Single-residue edits to a nanobody designed against a YCII-related domain-containing protein

The site on this target, a YCII-related domain-containing protein from Actinomycetes, posed a problem of mixed chemistry. Acidic side chains on a helix lay next to a hydrophobic patch, and beside these ran a strand whose backbone was available for hydrogen bonding. A binder had to cover the nonpolar surface while providing partners for the polar groups that it shut off from water. The structures and binding changes described here all came from computational prediction, and none was measured experimentally.

Target sequence: MQYLISVIDNRTGSSTADEDAAIDAFNEQLVAGGHWVFAGGLSAPSDATVIDARGDGEPIFTDGPYLESKEHMAGFWVFEAPDLDVALKLAAAASKACNRRLEVRPFL

Starting nanobody (VHH) sequence: QVQLQESGGGLVQSGGSLRLSCAASRNDVRIIYLGWYRQAPGNQRELVASITSSGTTDYVDSVKGRFTISRDIAENTVYLQMNSLNPEDTAVYYCKGLLRFRGINDMYWGKGTQVTVSS

Computed backbone of the complex, before any changes:
């Protein structure tokens, strides 16, 4: 089963060299343990565009993130894990490695 | 487009040596982790050697002391030096790497290179 791990931060590109090295090591462990699916860093929320093309009218494009918030999703992982207990253990290790709060959400 | 490319395979006599290379298709790609795998006919792919971003290496017992994995950061290339080859080392050799490109981290396979060791 797959889990989305959202990295929560109040700015983009704020990781230290030690954090980057710890993230690399954690990612290697995900691969070695068979838990690797995909991961990425995201640009600033100011680079976001909200698109609303619901209904019959013309599409609406609005600059900025969909929520005005002090914090935003700065990056993510997708884990492969047998259950939520394993996913949460991996997420705790990810949180230590990146020195950020994370949100774990199962895929449907 | 990000890809891994192996080279250096070929035919060699028993007891001989070969050096395989695995390179990323772009200079702006970071190799975080890379493993060399091999697949003999009728067998599954097996890990042979690996190297981490910190330079830590690991080997399966059957190649220990004979094979050496290394990397050249400037050329963005990972090597497998294979010494004291024997016919049981005959296989298609693949590299598989965890690569980072423009914020994206993902796993990529190379296309493989044939190594044939004659008696």
């Amino acid at each position: 089963m797959q889990y989305l791990i959202s990295v929560i931060d109040n700015r983009t590109g704020s990781s230290t060299a030690d954090e980057d090295a710890a993230i690399d090591a954690f990612n290697e462990q995900l691969v070695a343990g068979g838990h690797w699916v995909f991961a990425g860093g995201l640009s600033a929320p100011s680079d976001a565009t909200v698109i609303d093309a619901r209904g019959d009218g013309e599409p609406i494009f609005t600059d900025g993130p969909y929520l005005e918030s002090k914090e935003h999703m700065a990056g993510f992982w997708v884990f492969e894990a047998p259950d939520l207990d394993v996913a949460l253990k991996l997420a705790a290790a990810a949180s230590k490695a990146c020195n950020r709060r994370l949100e774990v959400r199962p895929f449907l | 487009q990000v890809q891994l490319q192996e080279s250096g395979g070929g035919l060699v006599q028993s007891g001989g040596s070969l050096r395989l290379s695995c390179a990323a298709s772009r200079n702006d790609v970071r190799i975080i982790y890379l493993g060399w795998y091999r697949q003999a006919p009728g067998n599954q792919r097996e890990l042979v050697a690996s190297i981490t971003s910190s330079g830590t290496t690991d080997y399966v017992d059957s190649v220990k002391g004979r094979f050496t994995i290394s990397r050249d950061i400037a050329e963005n290339t990972v090597y497998l030096q294979m010494n004291s080859l024997n016919p049981e080392d005959t296989a298609v050799y693949y590299c598989k790497g965890l690569l980072r490109f423009r914020g994206i981290n993902d796993m990529y396979w190379g296309k493989g290179t044939q190594v044939t060791v004659s008696s």

Residues were numbered sequentially along each chain, without an antibody numbering scheme. In the starting model, the binder's CDR1 and CDR2 loops faced the target helix. Arg30 formed a salt bridge with target Asp24, Ile32 lay against target Asp24 and Glu28, and Tyr33 touched target Val31. Thr52 rested on target Glu28, and Ser53 hydrogen-bonded to it. In CDR3, Arg100 also paired with target Asp24, while Leu98, Ile104, Asp106 and Met107 covered the region around target Trp36 and Phe38. The backbones of Gly103 and Asn105 bonded to the target strand. Each mutant was made from the best design so far, called the baseline, and was compared with it.

The Asn105→Thr mutant ranked better than the starting design. Asparagine at this CDR3 position had contacted target Trp36 and Ala39 and made a main-chain hydrogen bond with Ala39. Threonine kept that bond and the Trp36 contact but gave up the packing against Ala39, and the neighbouring binder residue, Asp106, gained a hydrogen bond to Trp36. Threonine is β-branched and favours an extended backbone, so it may have helped this segment lie along the target strand. The edit was carried forward.

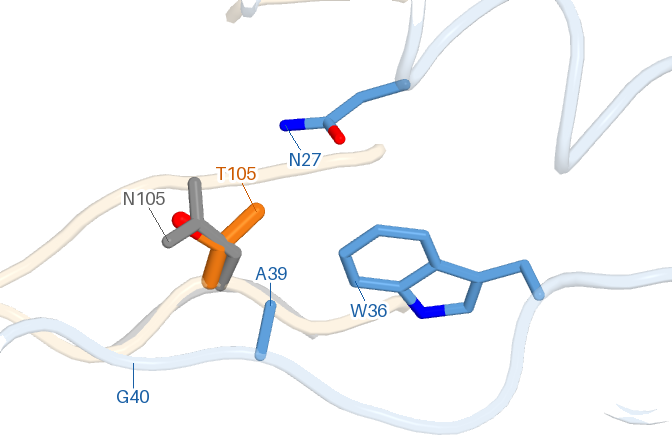
Asn105→Thr, with the old side chain in gray, the new one in orange, and target Asn27, Trp36, Ala39 and Gly40 in blue. Only one of the repeated predictions is pictured each time, with dashes for its possible hydrogen bonds; the discussion ignores those that don't recur across predictions.

With Gly103→Arg, computed binding went down sharply. In the baseline, Gly103 of CDR3 shared a backbone hydrogen bond with target Gly41, which brought the two main chains close together. The mutant could not be placed reliably on the target, so its contacts were unknown. Glycine needs very little room and can adopt backbone angles that strain other residues, and arginine may have failed on either count. Glycine was retained.

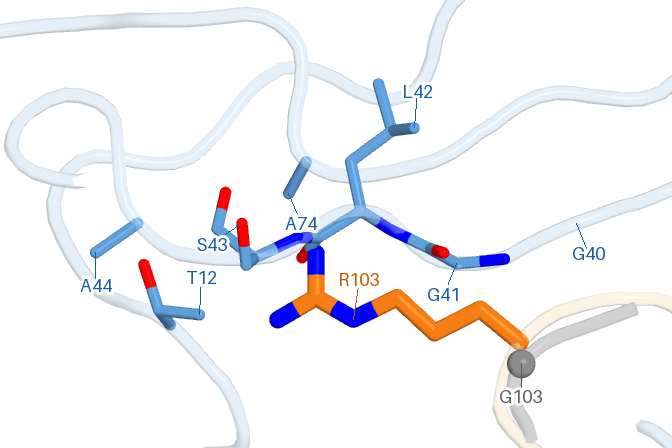
Gly103→Arg laid onto the earlier design's pose, near target residues including Gly40, Gly41, Leu42 and Ser43.

Leu98→Gln ranked far worse than the baseline and was discarded. This CDR3 leucine had been nestled against target Asn27, Val31 and Trp36, where the helix met the hydrophobic patch. With glutamine, the prediction no longer settled on a dependable complex. The two side chains are broadly similar in size, but an amide is costly to bury without hydrogen-bond partners. The result suggested that nonpolar contact mattered here.

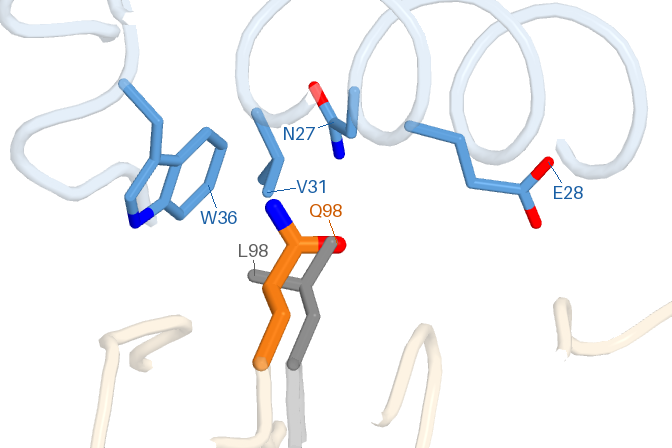
Leu98→Gln beside target Asn27, Glu28, Val31 and Trp36.

The Gly103→Leu edit caused a large fall in computed binding, and the baseline stood. No trustworthy arrangement emerged in which to check the main-chain bond between binder position 103 and target Gly41. Since a hydrophobic side chain had fared poorly here as well as a charged one, arginine's charge was unlikely to be the whole explanation. A need for the small size or backbone freedom of glycine fitted both results.

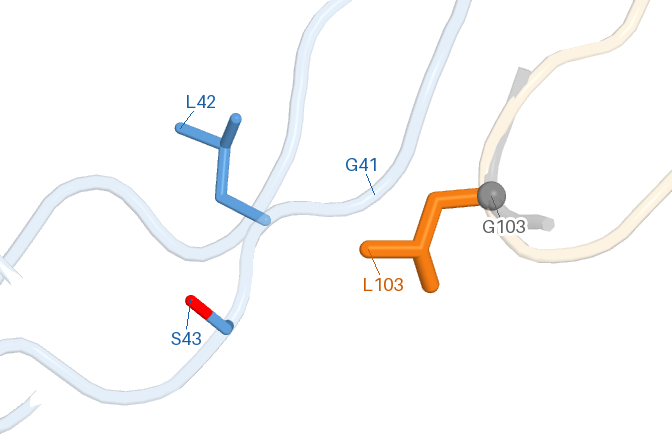
Gly103→Leu with target Gly41, Leu42 and Ser43.

The mutant carrying Ile104→Phe ranked far worse. Ile104 had leaned on target Phe38 from between the CDR3 residues that bonded to the target backbone. Although phenylalanine could in principle have made an aromatic contact there, the position of the mutant on the target was uncertain. Its larger, rigid ring may not have fitted, or the loss of β-branching may have unsettled the extended segment. Isoleucine stayed in the baseline.

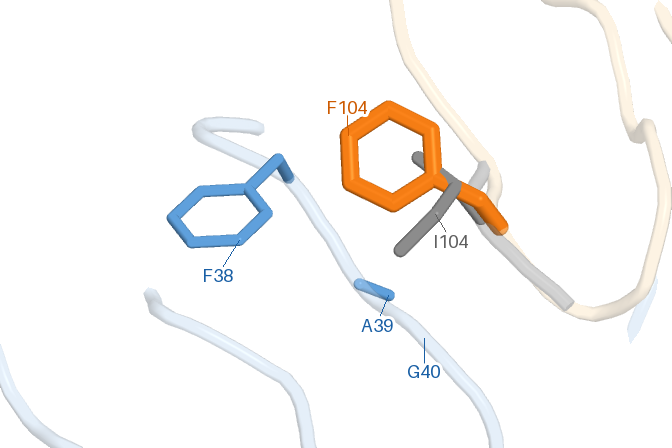
Ile104→Phe alongside target Phe38, Ala39 and Gly40.

For Ser53→Trp, computed binding dropped steeply, and the edit was not kept. Ser53 in CDR2 had held target Glu28 through hydrogen bonds from its backbone and its hydroxyl group, a compact arrangement well suited to a carboxylate. The tryptophan mutant gave no reliable binding geometry. The edit both removed the hydroxyl and added a bulky ring next to the helix, and either change could have been responsible.

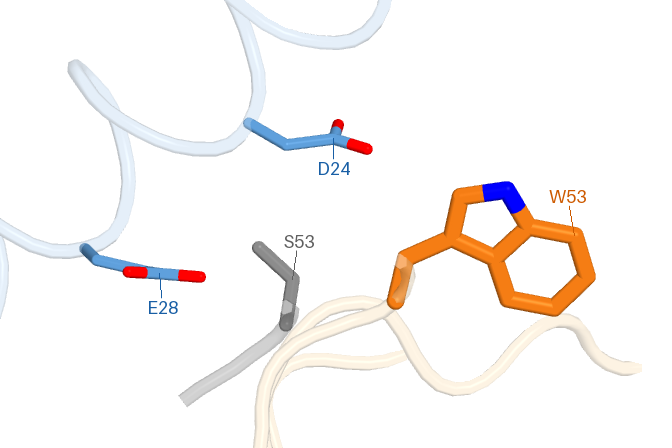
Ser53→Trp near target Asp24 and Glu28.

Thr52→Arg left the ranking essentially unchanged. Threonine at this CDR2 position had rested against target Glu28, and arginine did the same. No salt bridge appeared despite the opposite charges, so placing a cation next to the acidic helix brought no evident benefit in itself. The baseline kept its threonine.

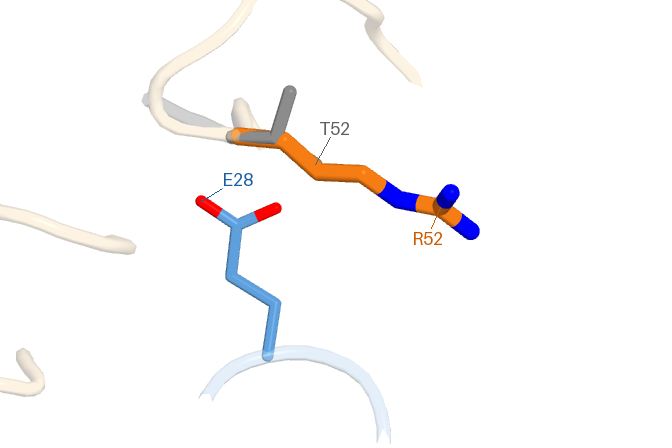
Thr52→Arg next to target Glu28.

Ser53→Asp ranked far below the baseline and was set aside. Serine's hydrogen bonds to target Glu28 could not be compared with any new contacts, because the mutant complex was too uncertain to interpret. Aspartate is much smaller than tryptophan, but at neutral pH its side chain cannot donate a hydrogen bond, and it would have brought a negative charge close to target Asp24 and Glu28. Loss of the small hydroxyl donor was a plausible cause common to both mutants, perhaps compounded here by repulsion.

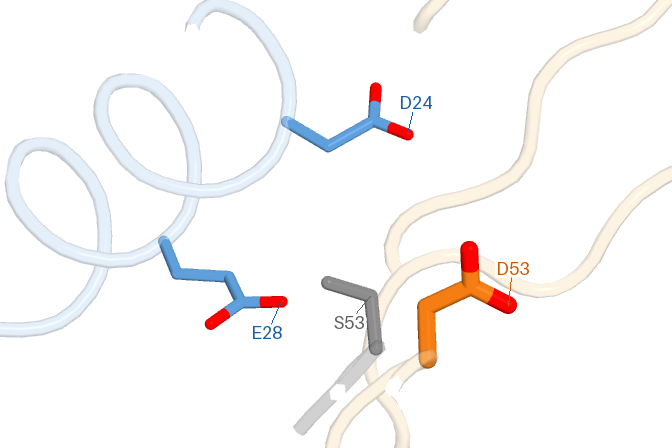
Ser53→Asp with target Asp24 and Glu28.

Computed binding went up with Arg100→Glu. Arg100 in CDR3 had formed a salt bridge with target Asp24, whereas glutamate made no persistent contact with the target. The contacts did not explain the gain. Binder Arg30 had also paired with Asp24 in the starting model, which may have made Arg100 dispensable, and the result showed that a modelled salt bridge need not be an asset. This mutant, carrying Asn105→Thr + Arg100→Glu, became the baseline.

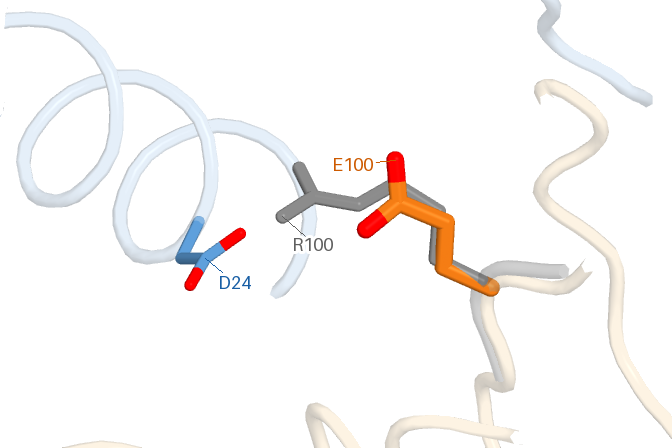
Arg100→Glu shown with target Asp24.

The Thr52→Lys mutant ranked worse and was not adopted. Lysine touched target Glu28 as threonine had and, like arginine before it, formed no salt bridge. Neither cation therefore improved this position. The contacts did not reveal why lysine was harmful when arginine had been neutral, and the two had been tested on different baselines.

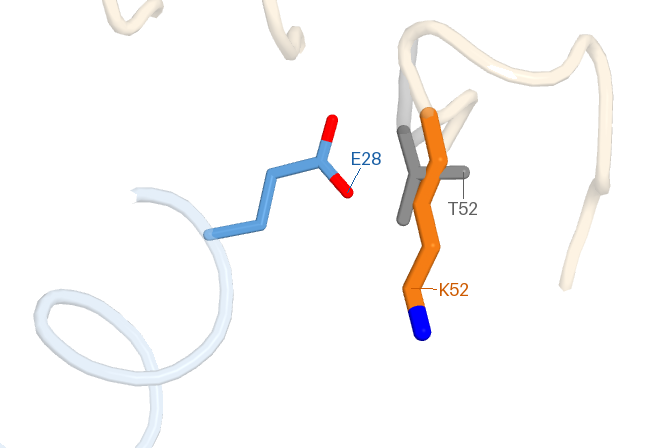
Thr52→Lys beside target Glu28.

Met107→Leu raised computed binding. Both the old and the new CDR3 side chain lay against target Val31 and Trp36, so the improvement involved no new partners. Leucine is branched and has fewer rotatable bonds than methionine, and it may have fitted the hydrophobic patch more snugly or lost less freedom on contact. The edit joined the two already in the baseline.

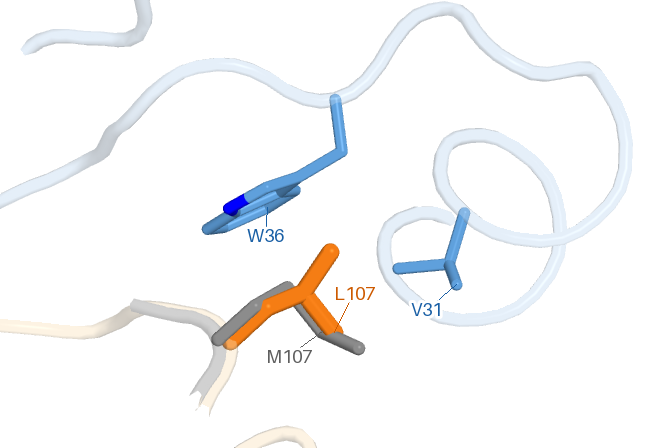
Met107→Leu with target Val31 and Trp36.

With Leu98→Phe, the design ranked far worse. Leucine's contacts with target Asn27, Val31 and Trp36 gave way to a prediction with no well-defined binding mode. Phenylalanine preserved the nonpolar character that glutamine had removed, so hydrophobicity alone was evidently insufficient. Together the two mutants suggested that this spot required the size and aliphatic shape of leucine, which was retained.

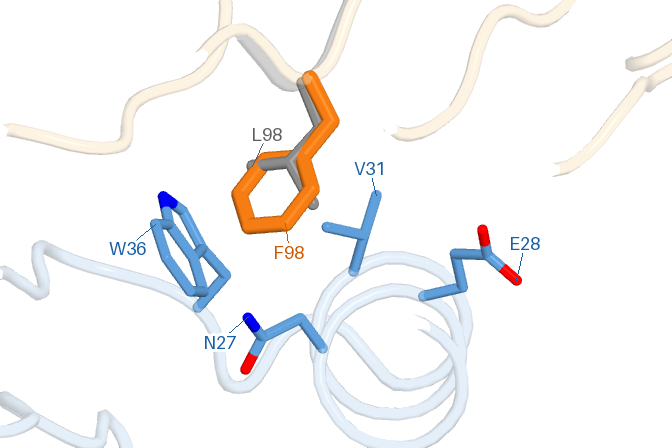
Leu98→Phe among target Asn27, Glu28, Val31 and Trp36.

Tyr33→Leu made no appreciable difference to computed binding. Tyr33 in CDR1 had contacted target Val31 in the starting model, but in the current baseline it only grazed target Glu28. Leucine settled against both Glu28 and Val31. The aromatic ring thus seemed unnecessary, yet the added packing earned no advantage, and the baseline was left as it was.

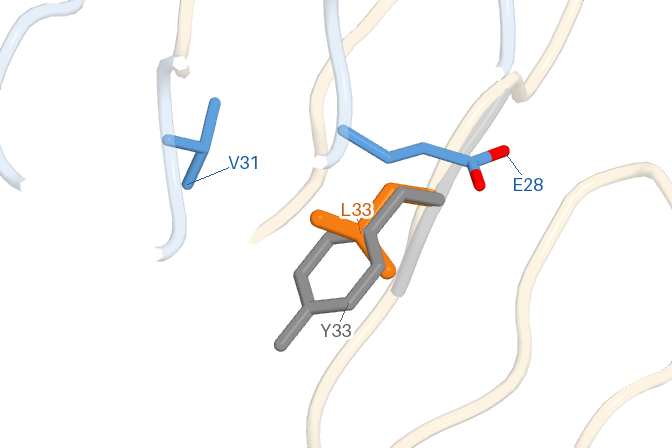
Tyr33→Leu near target Glu28 and Val31.

The Tyr33→Asn mutant ranked better. Where tyrosine had made only glancing contact with target Glu28, asparagine lay against that residue and hydrogen-bonded to it, while binder Thr52 lost its own contact with Glu28. A short amide can donate a hydrogen bond to a carboxylate, which the leucine side chain cannot do, and this probably accounted for the difference between the two replacements. The edit was added to the baseline.

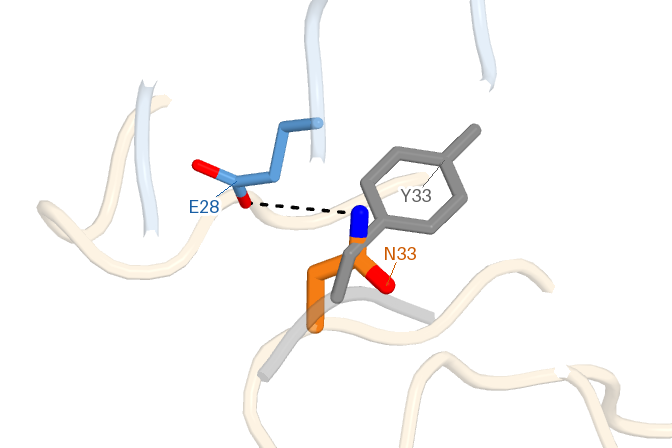
Tyr33→Asn next to target Glu28.

Ser53→Asn sent computed binding far down, and serine was kept. Asparagine preserved the backbone hydrogen bond to target Glu28 but lost the side-chain bond to it, instead contacting and hydrogen-bonding to target Asp24. That new bond evidently did not make up for the change. Taken with the tryptophan and aspartate mutants, this pointed to a specific need for a small hydroxyl directed at Glu28, which even another hydrogen-bond donor did not meet.

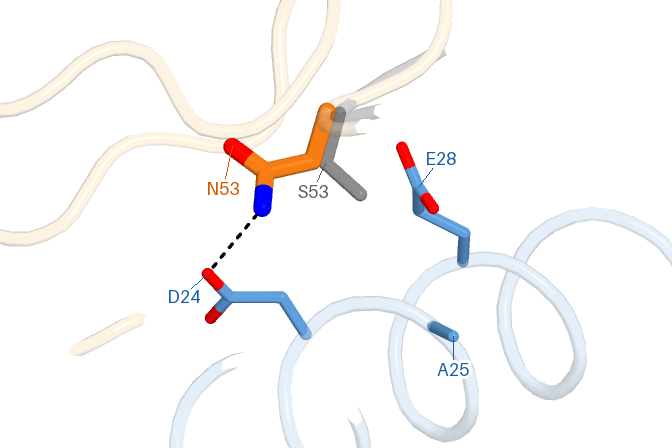
Ser53→Asn with target Asp24, Ala25 and Glu28.

Asp106→Thr ranked worse than the baseline. Asp106 in CDR3 had hydrogen-bonded to target Trp36 and rested against target Phe38, whereas threonine only brushed target Trp36, Val37 and Phe38. The hydrogen bond from binder Asn33 to target Glu28 also disappeared. This loss in a different loop suggested that aspartate helped to set the seating of the whole nanobody. The edit was not carried forward.

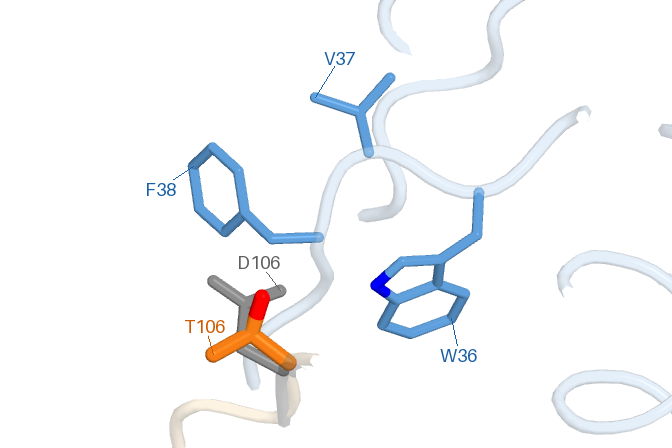
Asp106→Thr alongside target Trp36, Val37 and Phe38.

The best design overall carried Tyr33→Asn + Arg100→Glu + Asn105→Thr + Met107→Leu. It ranked far better than the starting nanobody, and its interface was predicted with confidence.

Final sequence: QVQLQESGGGLVQSGGSLRLSCAASRNDVRIINLGWYRQAPGNQRELVASITSSGTTDYVDSVKGRFTISRDIAENTVYLQMNSLNPEDTAVYYCKGLLEFRGITDLYWGKGTQVTVSS

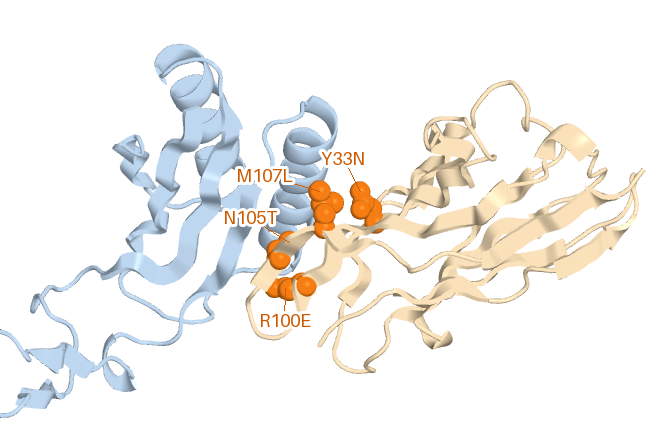
The whole final complex, with the target in pale blue, the binder in pale orange, and the side chains that differ from the start as orange spheres.

At the target helix, the predictions favoured short, neutral hydrogen-bond donors around Glu28, namely binder Ser53 and Asn33. Binder Arg30 and Ile32 remained at target Asp24, although neither was tested. Extra positive charge at binder position 52 did not help, and position 100 did better as glutamate than as a salt-bridging arginine. Over target Val31 and Trp36, leucine was preferred at binder positions 98 and 107. Along the target strand, the favoured CDR3 segment had Gly103 and Thr105 bonding to the backbone of target Gly41 and Ala39, Ile104 against target Phe38, and Asp106 hydrogen-bonded to target Trp36. The changes that the predictions most strongly argued against were adding a large side chain at binder Gly103, replacing Ser53 with anything larger, making Leu98 polar, and putting an aromatic ring in place of Leu98 or Ile104.